# Designing a minibinder against a PaaI family thioesterase

Our target is a PaaI family thioesterase.

The target sequence: MKGAGGPTAEAASFSSEASGTMSPDELNALVQRQFPDYAACRVTDASGTHLLMEADGTRLRTRPGGTISGPEQAGLVDLAAFLLINARLGRSTPMALTTSLQISYLNRPRPGLLRTHARMAKFGRRLCVVLAELSDEAGDLAASATVTYSVPPADAGRLTG

The starting binder: NFYYQFFRKAGIETKEDALEFAEEMLDVMQNPEYRANYSDEGFEAMLFMYQKAAEYLREELAR

Structure prediction before any mutation:
Amino acid sequence: MKGAGGPTAEAASFSSEASGTMSPDELNALVQRQFPDYAACRVTDASGTHLLMEADGTRLRTRPGGTISGPEQAGLVDLAAFLLINARLGRSTPMALTTSLQISYLNRPRPGLLRTHARMAKFGRRLCVVLAELSDEAGDLAASATVTYSVPPADAGRLTG
Amino acid sequence: NFYYQFFRKAGIETKEDALEFAEEMLDVMQNPEYRANYSDEGFEAMLFMYQKAAEYLREELAR
Repeated sequence: MKGAGGPTAEAASFSSEASGTMSPDELNALVQRQFPDYAACRVTDASGTHLLMEADGTRLRTRPGGTISGPEQAGLVDLAAFLLINARLGRSTPMALTTSLQISYLNRPRPGLLRTHARMAKFGRRLCVVLAELSDEAGDLAASATVTYSVPPADAGRLTG
Repeated sequence: NFYYQFFRKAGIETKEDALEFAEEMLDVMQNPEYRANYSDEGFEAMLFMYQKAAEYLREELAR
């Protein structure tokens, strides 16, 4: 079996081909260009199977009572899922379309550092499913989500800017 | 036709691609972590829908 799953073989393949995974720096540049409303967010780790994203929760909308709103939490998990899919597909990948976002709100996070951990549950030719968890600065789980994307074939570069 | 309308909104244009998407969904639905955020009723409804879509598409493509 040719070096499958080995760090050395994967690293050599990545360095010799243009279609490797996107790095955190590349993903953060993508956010800056295409998702300016998410300026509070920064990818801190990424691979083809997982992604960690931090958000400055003091810059997010709150509910009465001062906790981060549900729509803000849903946006964070959706962005993290999208970025993971782009990381796996590479820099010139077709754009994915969210077909479903199922979220459970488990705690009420206060403004502060928020962390989203996204991991690939299914990476198919037409379907990507990402499982995401949003936690507050203390590490308490605020939300859990299943995000489903349709991945169009090779012409998807025209779908978003 | 419900299956046709759904797949078109997901950017899927052919019956072959629609079957592949449905089969990929049925595969991921076997993962217990996938269903963690769905109610039992919601999960069963989705499962039924994709099972019927795949059955229909397999028959269509076999003709």

Every structure and binding outcome here is computed, and nothing has been measured.

## The binder's first loop and fourth helix

We begin with glutamate 13 to glycine, in the loop after the binder's first helix. The glutamate has no lasting contact with the target. What happens to predicted binding is that it goes down, so the starting design remains our incumbent, the best design so far. The variant cannot be placed on the target with confidence, which leaves no new contacts to read. Glycine makes a backbone more flexible, and it may loosen a loop that holds the neighbouring helices in position.

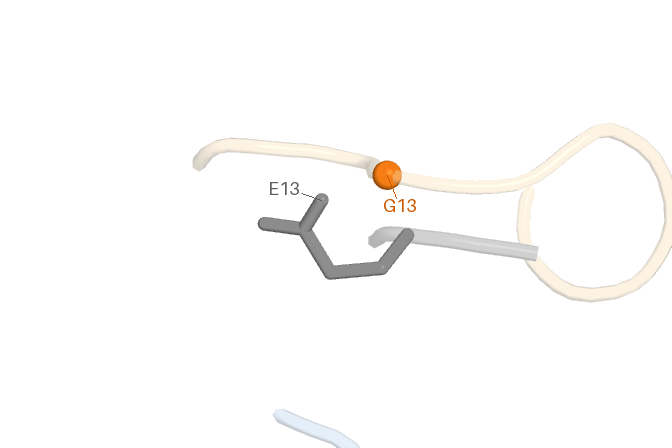
Glutamate 13 to glycine, with the old side chain gray and the new residue orange; target residues are blue in these close-ups, but none is near enough to appear here. Dashes in these pictures mark polar contacts in a single prediction; the text goes by what most predictions agree on, which may be fewer bonds.

Next is glycine 42 to glutamine, in the binder's fourth helix, where the glycine makes no regular contact with the target. So, this variant versus the incumbent: the variant is predicted to bind tighter, and we carry it forward. Gln42 only grazes the target's Gln102. Meanwhile, the binder's Glu33 stops packing against target Leu131, and its Tyr38 loses a hydrogen bond to target Ser100. These contacts don't explain the gain. One possibility is a steadier helix, since glutamine suits a helix much better than glycine does.

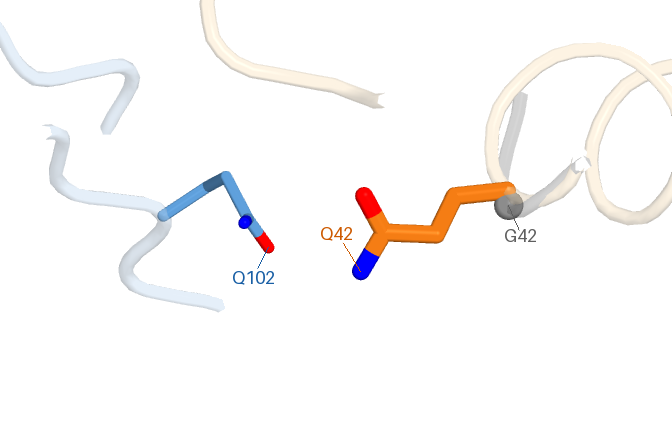
Glycine 42 to glutamine, shown with the target's Gln102.

One turn along that helix, we change methionine 46 to glutamate. The methionine has no consistent partner on the target. Scored against the target, this variant shows a large gain in predicted affinity, and it becomes the incumbent. Glu46 just brushes target Ser100. The binder's Glu33 and Tyr38 recover the contacts they had lost, while its Asn37 gives up a backbone hydrogen bond to target Gln102. A polar side chain may sit more comfortably beside this polar stretch of strand, though so light a touch hardly accounts for the size of the gain.

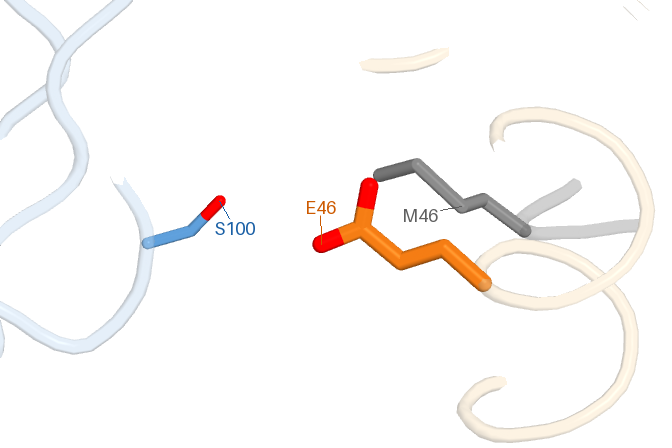
Methionine 46 to glutamate, beside the target's Ser100.

With both mutations in place, we return to glutamate 13 to glycine. The binder's glutamate still has no stable hold on the target. Judged against the incumbent, the mutation confers diminished binding in the model, and we leave it behind. The glycine makes no lasting contact either, so the interface offers no explanation, and a looser loop remains a reasonable guess.

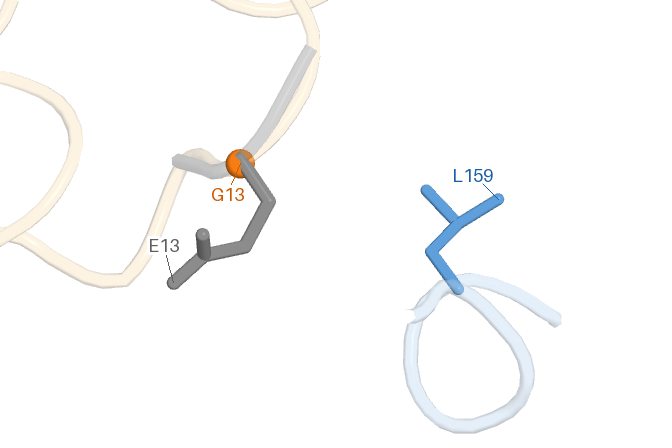
Glutamate 13 to glycine, with the target's Leu159 in view.

## Around the target's basic loop

Now take valine 28 to glutamine, in the binder's second helix. The valine rests against the target's Lys122 and Val129, on the strands flanking a positively charged loop. What happens to computed binding is that it drops, so valine stays. Gln28 reaches the same partners, but the binder's Tyr34 loses its backbone hydrogen bond to target Thr146. A polar amide is probably a poor match for a surface made of a valine and the hydrocarbon stem of a lysine.

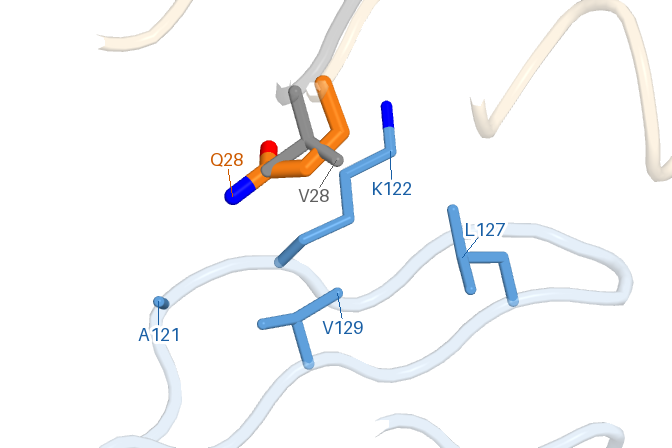
Valine 28 to glutamine, among the target's Ala121, Lys122, Leu127 and Val129.

On the same helix comes glutamate 24 to aspartate. The glutamate lies against target Gly124 and Leu127 and hydrogen bonds to the backbone of Arg125, Arg126 and Leu127. So, the aspartate variant versus the incumbent: the variant is expected to bind tighter, and we keep it.

Asp24 gives up those backbone bonds, packs against target Lys122 and Leu127, and forms a salt bridge with Lys122. The bond from binder Tyr38 to target Ser100 also disappears. The charge is the same and the side chain is one carbon shorter, which suggests that pairing with the lysine suits this position better than reaching into the loop.

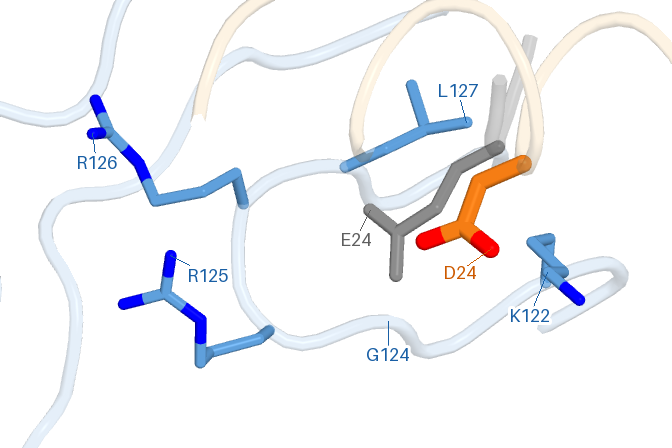
Glutamate 24 to aspartate, with the target's Lys122 and the stretch from Gly124 to Leu127.

On this new background we again try glutamate 13 to glycine, with the binder's glutamate still free of any persistent target contact. Scored against the target, the variant shows a large loss in predicted affinity, and Glu13 stays. Once more the glycine picks up no contact. The same mutation has now lost on three backgrounds, so this residue may matter through the shape of the binder itself.

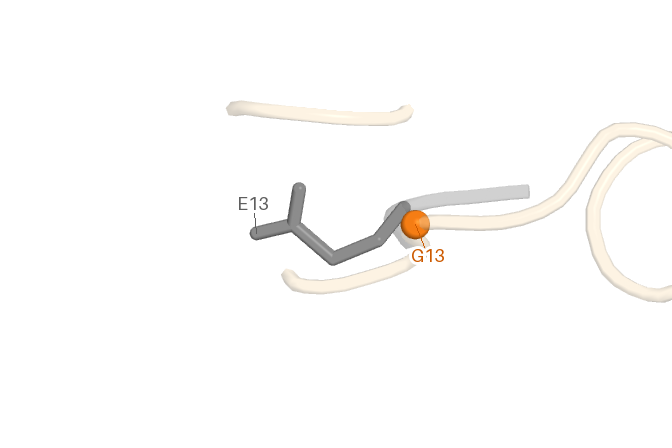
Glutamate 13 to glycine, with no target residue near enough to draw.

## Across the target's strands

Here three binder mutations arrive together: isoleucine 12 to methionine, valine 28 to isoleucine, and tyrosine 34 to phenylalanine. Ile12, in the first loop, skims target Arg126 and Ser150. Val28 sits against target Ala121, Lys122 and Val129. Tyr34, in the third helix, covers target Val129 and Thr146 and makes a backbone hydrogen bond to Thr146.

Judged against the incumbent, the trio confers essentially no change in predicted binding, and we don't adopt it. Met12 leans on Arg126, while Ile28 and Phe34 keep their predecessors' contacts. These look like tolerated swaps, although opposing effects could be cancelling.

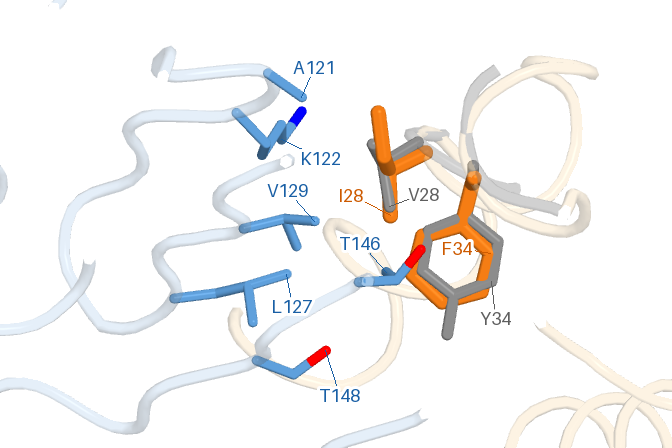
Tyrosine 34 to phenylalanine and valine 28 to isoleucine, over target residues including Lys122, Val129 and Thr146.

Another set combines threonine 14 to serine, asparagine 37 to alanine, and methionine 49 to asparagine. The binder's Thr14, in the first loop, and Met49, in the fourth helix, have no regular target partners. Asn37, in the loop after the third helix, nestles against target Gln102, Ser144 and Ala145 and hydrogen bonds to Ser104, Ser144 and Thr146.

What happens to modelled binding is that it goes down, and the incumbent stands. Ala37 only brushes target Gln102 and Thr146, and the other two new residues engage nothing. Binder Phe6 gains contact with target Thr99, but Glu33 loses target Leu131, and Tyr34 loses its backbone bond to target Thr146. Removing the asparagine's hydrogen bonds is the likeliest cause, though this variant doesn't isolate it.

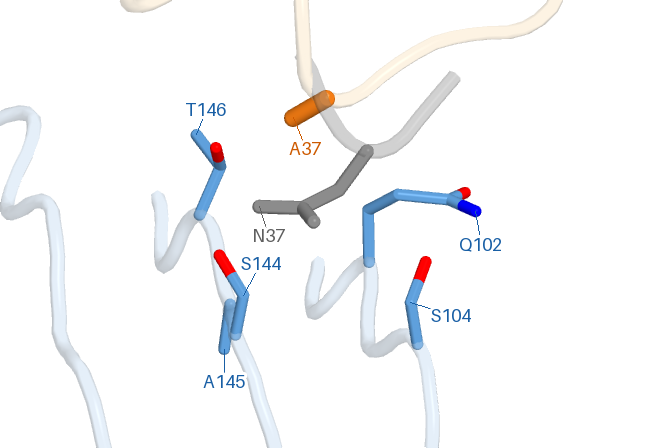
Asparagine 37 to alanine, facing the target's Gln102, Ser104, Ser144, Ala145 and Thr146.

Now we combine alanine 10 to isoleucine with valine 28 to isoleucine and tyrosine 34 to phenylalanine. Ala10, in the binder's first helix, makes a backbone hydrogen bond to target Ser150. Val28 still meets target Ala121, Lys122 and Val129, and Tyr34 still meets target Val129 and Thr146. So, this variant versus the incumbent: the variant binds tighter in the prediction, and all three mutations go forward.

Ile10 keeps the backbone bond and adds packing against target Thr99, while Ile28 and Phe34 preserve the existing contacts. Those two mutations brought no gain alongside Met12, so the extra reach of Ile10 is a plausible explanation, but we have not seen it tested alone.

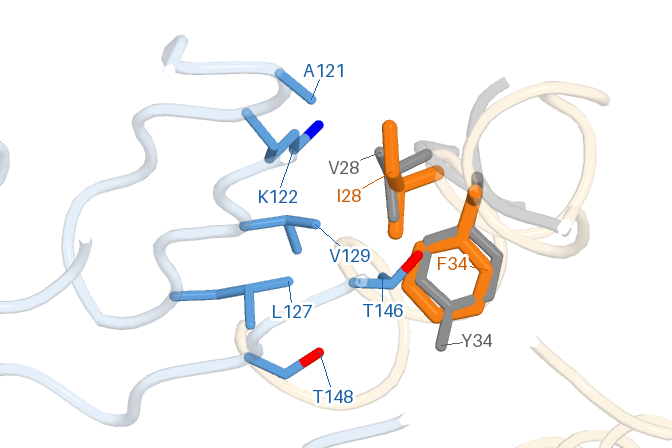
Tyrosine 34 to phenylalanine and valine 28 to isoleucine, with the target's Ala121, Lys122, Leu127, Val129, Thr146 and Thr148.

## The patch at the target's Lys122

Back on the binder's second helix, consider aspartate 24 to lysine. The aspartate touches target Leu127 and Lys122 and forms a salt bridge with the latter. Scored against the target, this variant shows a large loss in computed affinity, and we keep Asp24. No reliable bound arrangement emerges, so we can only reason from chemistry. Reversing the charge removes the salt bridge and probably brings repulsion from the target's Lys122, Arg125 and Arg126.

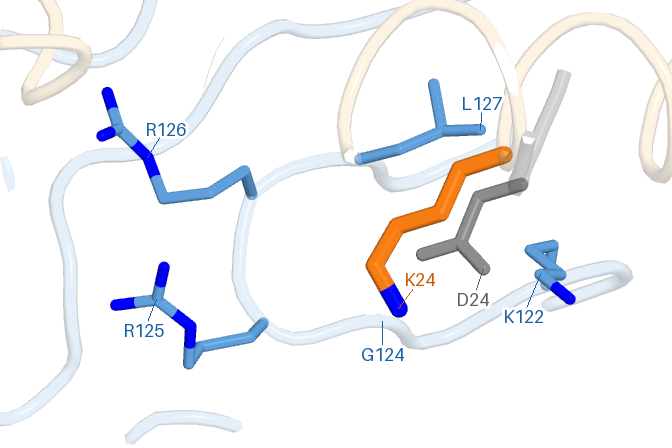
Aspartate 24 to lysine, overlaid on the earlier design's pose, with the target's Lys122 and Gly124 through Leu127.

A turn away, we try isoleucine 28 to methionine. The isoleucine presses against target Ala121, Lys122 and Val129. Judged against the incumbent, methionine confers about the same predicted binding, so isoleucine stays. Met28 keeps Lys122 and Val129 but lets go of Ala121. The binder also loses the salt bridge from Asp27 to target Lys122 and the packing of Tyr38 against target Thr146. Recalling the glutamine, we can infer that being nonpolar matters more here than exact shape.

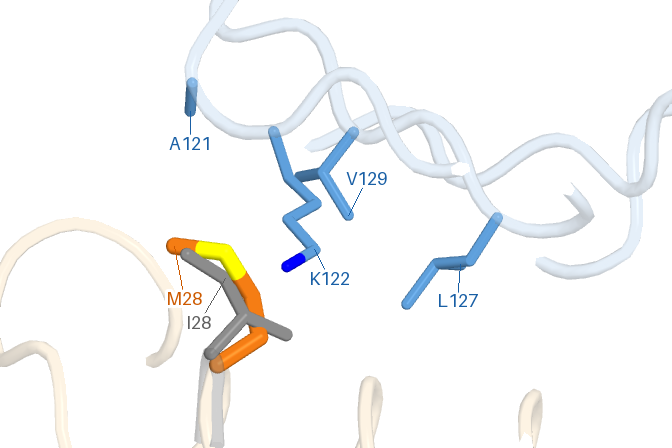
Isoleucine 28 to methionine, against the target's Ala121, Lys122, Leu127 and Val129.

## The target's sheet and its margins

We turn to asparagine 37 to arginine. This binder asparagine hydrogen bonds to target Ser104, Ser144 and Thr146 while lying against Gln102, Ser144 and Ala145. What happens to predicted binding is that it falls sharply, and Asn37 is retained.

Arg37 makes plenty of contacts on the target: a salt bridge with Glu133, packing with Leu131, and hydrogen bonds to Ser144 and the backbone of Ala132 and Ala145. Binder Gln42 even gains a hydrogen bond to target Gln102. But the arginine comes close to the target's like-charged Arg119, and binder Phe34 loses its backbone bond to target Thr146. Repulsion and the loss of the compact asparagine network probably outweigh the additions.

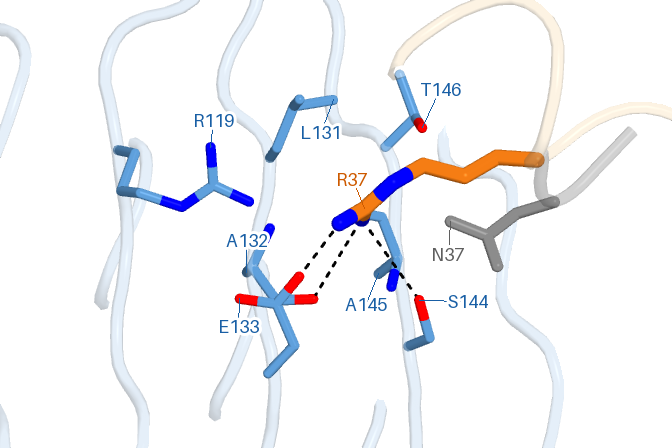
Asparagine 37 to arginine, among target residues including Arg119, Leu131, Glu133 and Ser144.

Next door, in the binder's third helix, is alanine 36 to aspartate. The alanine makes only glancing contact with target Ser104. So, the variant versus the incumbent: they are predicted to bind about the same, and the incumbent stays. Asp36 touches Ser104 just as lightly, and presumably sits too far out for its charge to matter.

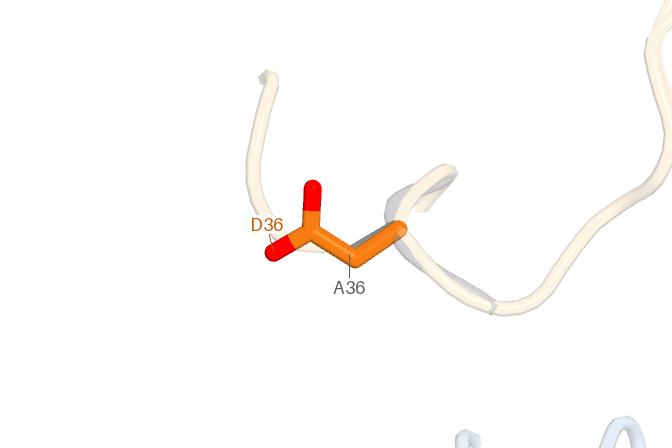
Alanine 36 to aspartate, with no target residue within drawing distance.

Now we take isoleucine 28 to valine, restoring the binder's original residue where isoleucine meets target Ala121, Lys122 and Val129. Scored against the target, the variant shows no real change in predicted affinity, and Ile28 remains. Val28 loses only Ala121. That contact seems dispensable, and isoleucine here is unlikely to have driven the earlier gain from three mutations.

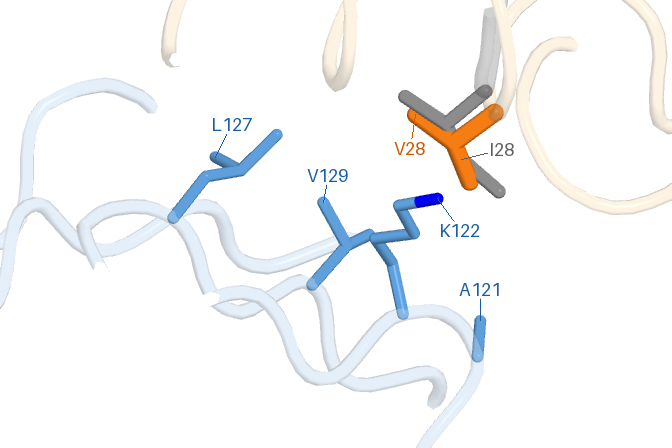
Isoleucine 28 to valine, beside the target's Ala121, Lys122, Leu127 and Val129.

The next variant joins isoleucine 10 to proline, isoleucine 28 to valine, and methionine 49 to phenylalanine. Binder Ile10 rests on target Thr99 and bonds through its backbone to Ser150. Ile28 meets target Ala121, Lys122 and Val129, and Met49 has no settled contact. Judged against the incumbent, the set confers greatly diminished binding in the model, and we discard it.

Pro10 lies against target Met95 and Leu97, with the Thr99 and Ser150 contacts gone. Val28 again loses target Ala121, and Phe49 finds no partner. Binder Asp17 loses its salt bridge to target Arg125, while Glu20 gains one to target Arg126 and Gln42 bonds to target Gln102. Valine alone was neutral, so suspicion falls on proline distorting the first helix, though we cannot exclude Phe49.

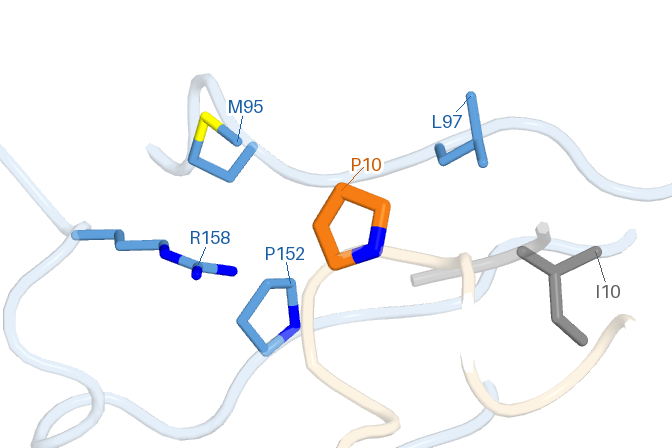
Isoleucine 10 to proline, with the old binder overlaid on the new pose near the target's Met95, Leu97, Pro152 and Arg158.

Also in the binder's first helix, we try lysine 9 to phenylalanine. The lysine only skims target Leu97. What happens to expected binding is that it stays about where it was, and we keep the lysine. Phe9 likewise just grazes Leu97, so the ring apparently buries too little surface to help.

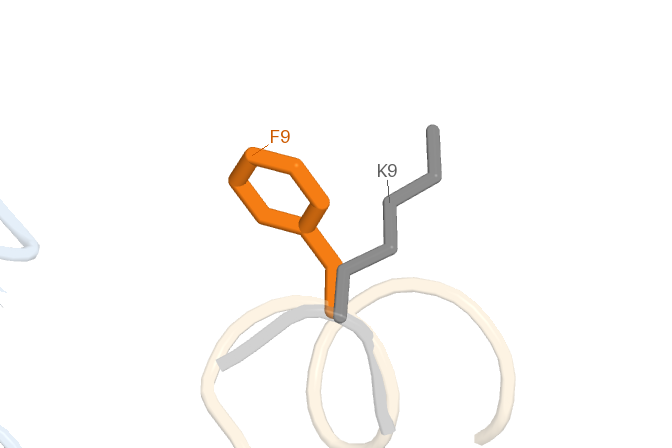
Lysine 9 to phenylalanine, with no target residue close enough to show.

## What this target wants

The best design overall carries Ile10, Asp24, Ile28, Phe34, Gln42 and Glu46, and it is predicted to bind far better than the start, with a confidently modelled interface.

Its sequence: NFYYQFFRKIGIETKEDALEFAEDMLDIMQNPEFRANYSDEQFEAELFMYQKAAEYLREELAR

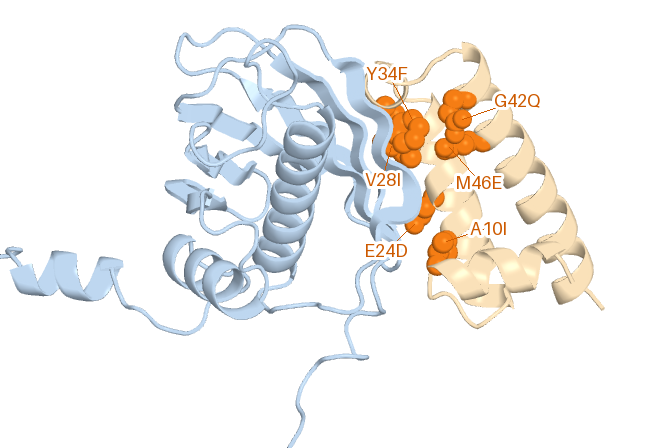
The whole final complex, with the target pale blue, the binder pale orange, and side chains that differ from the start as orange spheres.

The predictions favor an acidic second helix facing the target's basic patch. Binder Asp17 and Glu20 pair with target Arg125, Asp17 also reaches Arg126, and binder Asp24 and Asp27 pair with target Lys122. At position 24, aspartate does better than glutamate, and lysine is one to avoid.

Beside those charges, they favor nonpolar packing. Binder Phe21 and Met25, which were never varied, cover target Leu127. Position 28 accepts valine, isoleucine or methionine, but fares worse with glutamine. At position 34, either tyrosine or phenylalanine can cover target Val129 and Thr146, and every variant that loses this position's backbone bond to Thr146 is predicted to bind more weakly.

On the target's polar strands, they favor a compact asparagine at binder position 37 over a long, positive arginine, and probably over alanine. At position 10, isoleucine fits against target Thr99 while keeping the backbone bond to Ser150, and proline looks risky.

Finally, the predictions reward some residues that scarcely meet the target: glutamine at binder position 42, glutamate at 46, and glutamate in preference to glycine at 13. These may work by supporting the binder's own shape, so look beyond the direct contacts when you judge a mutation.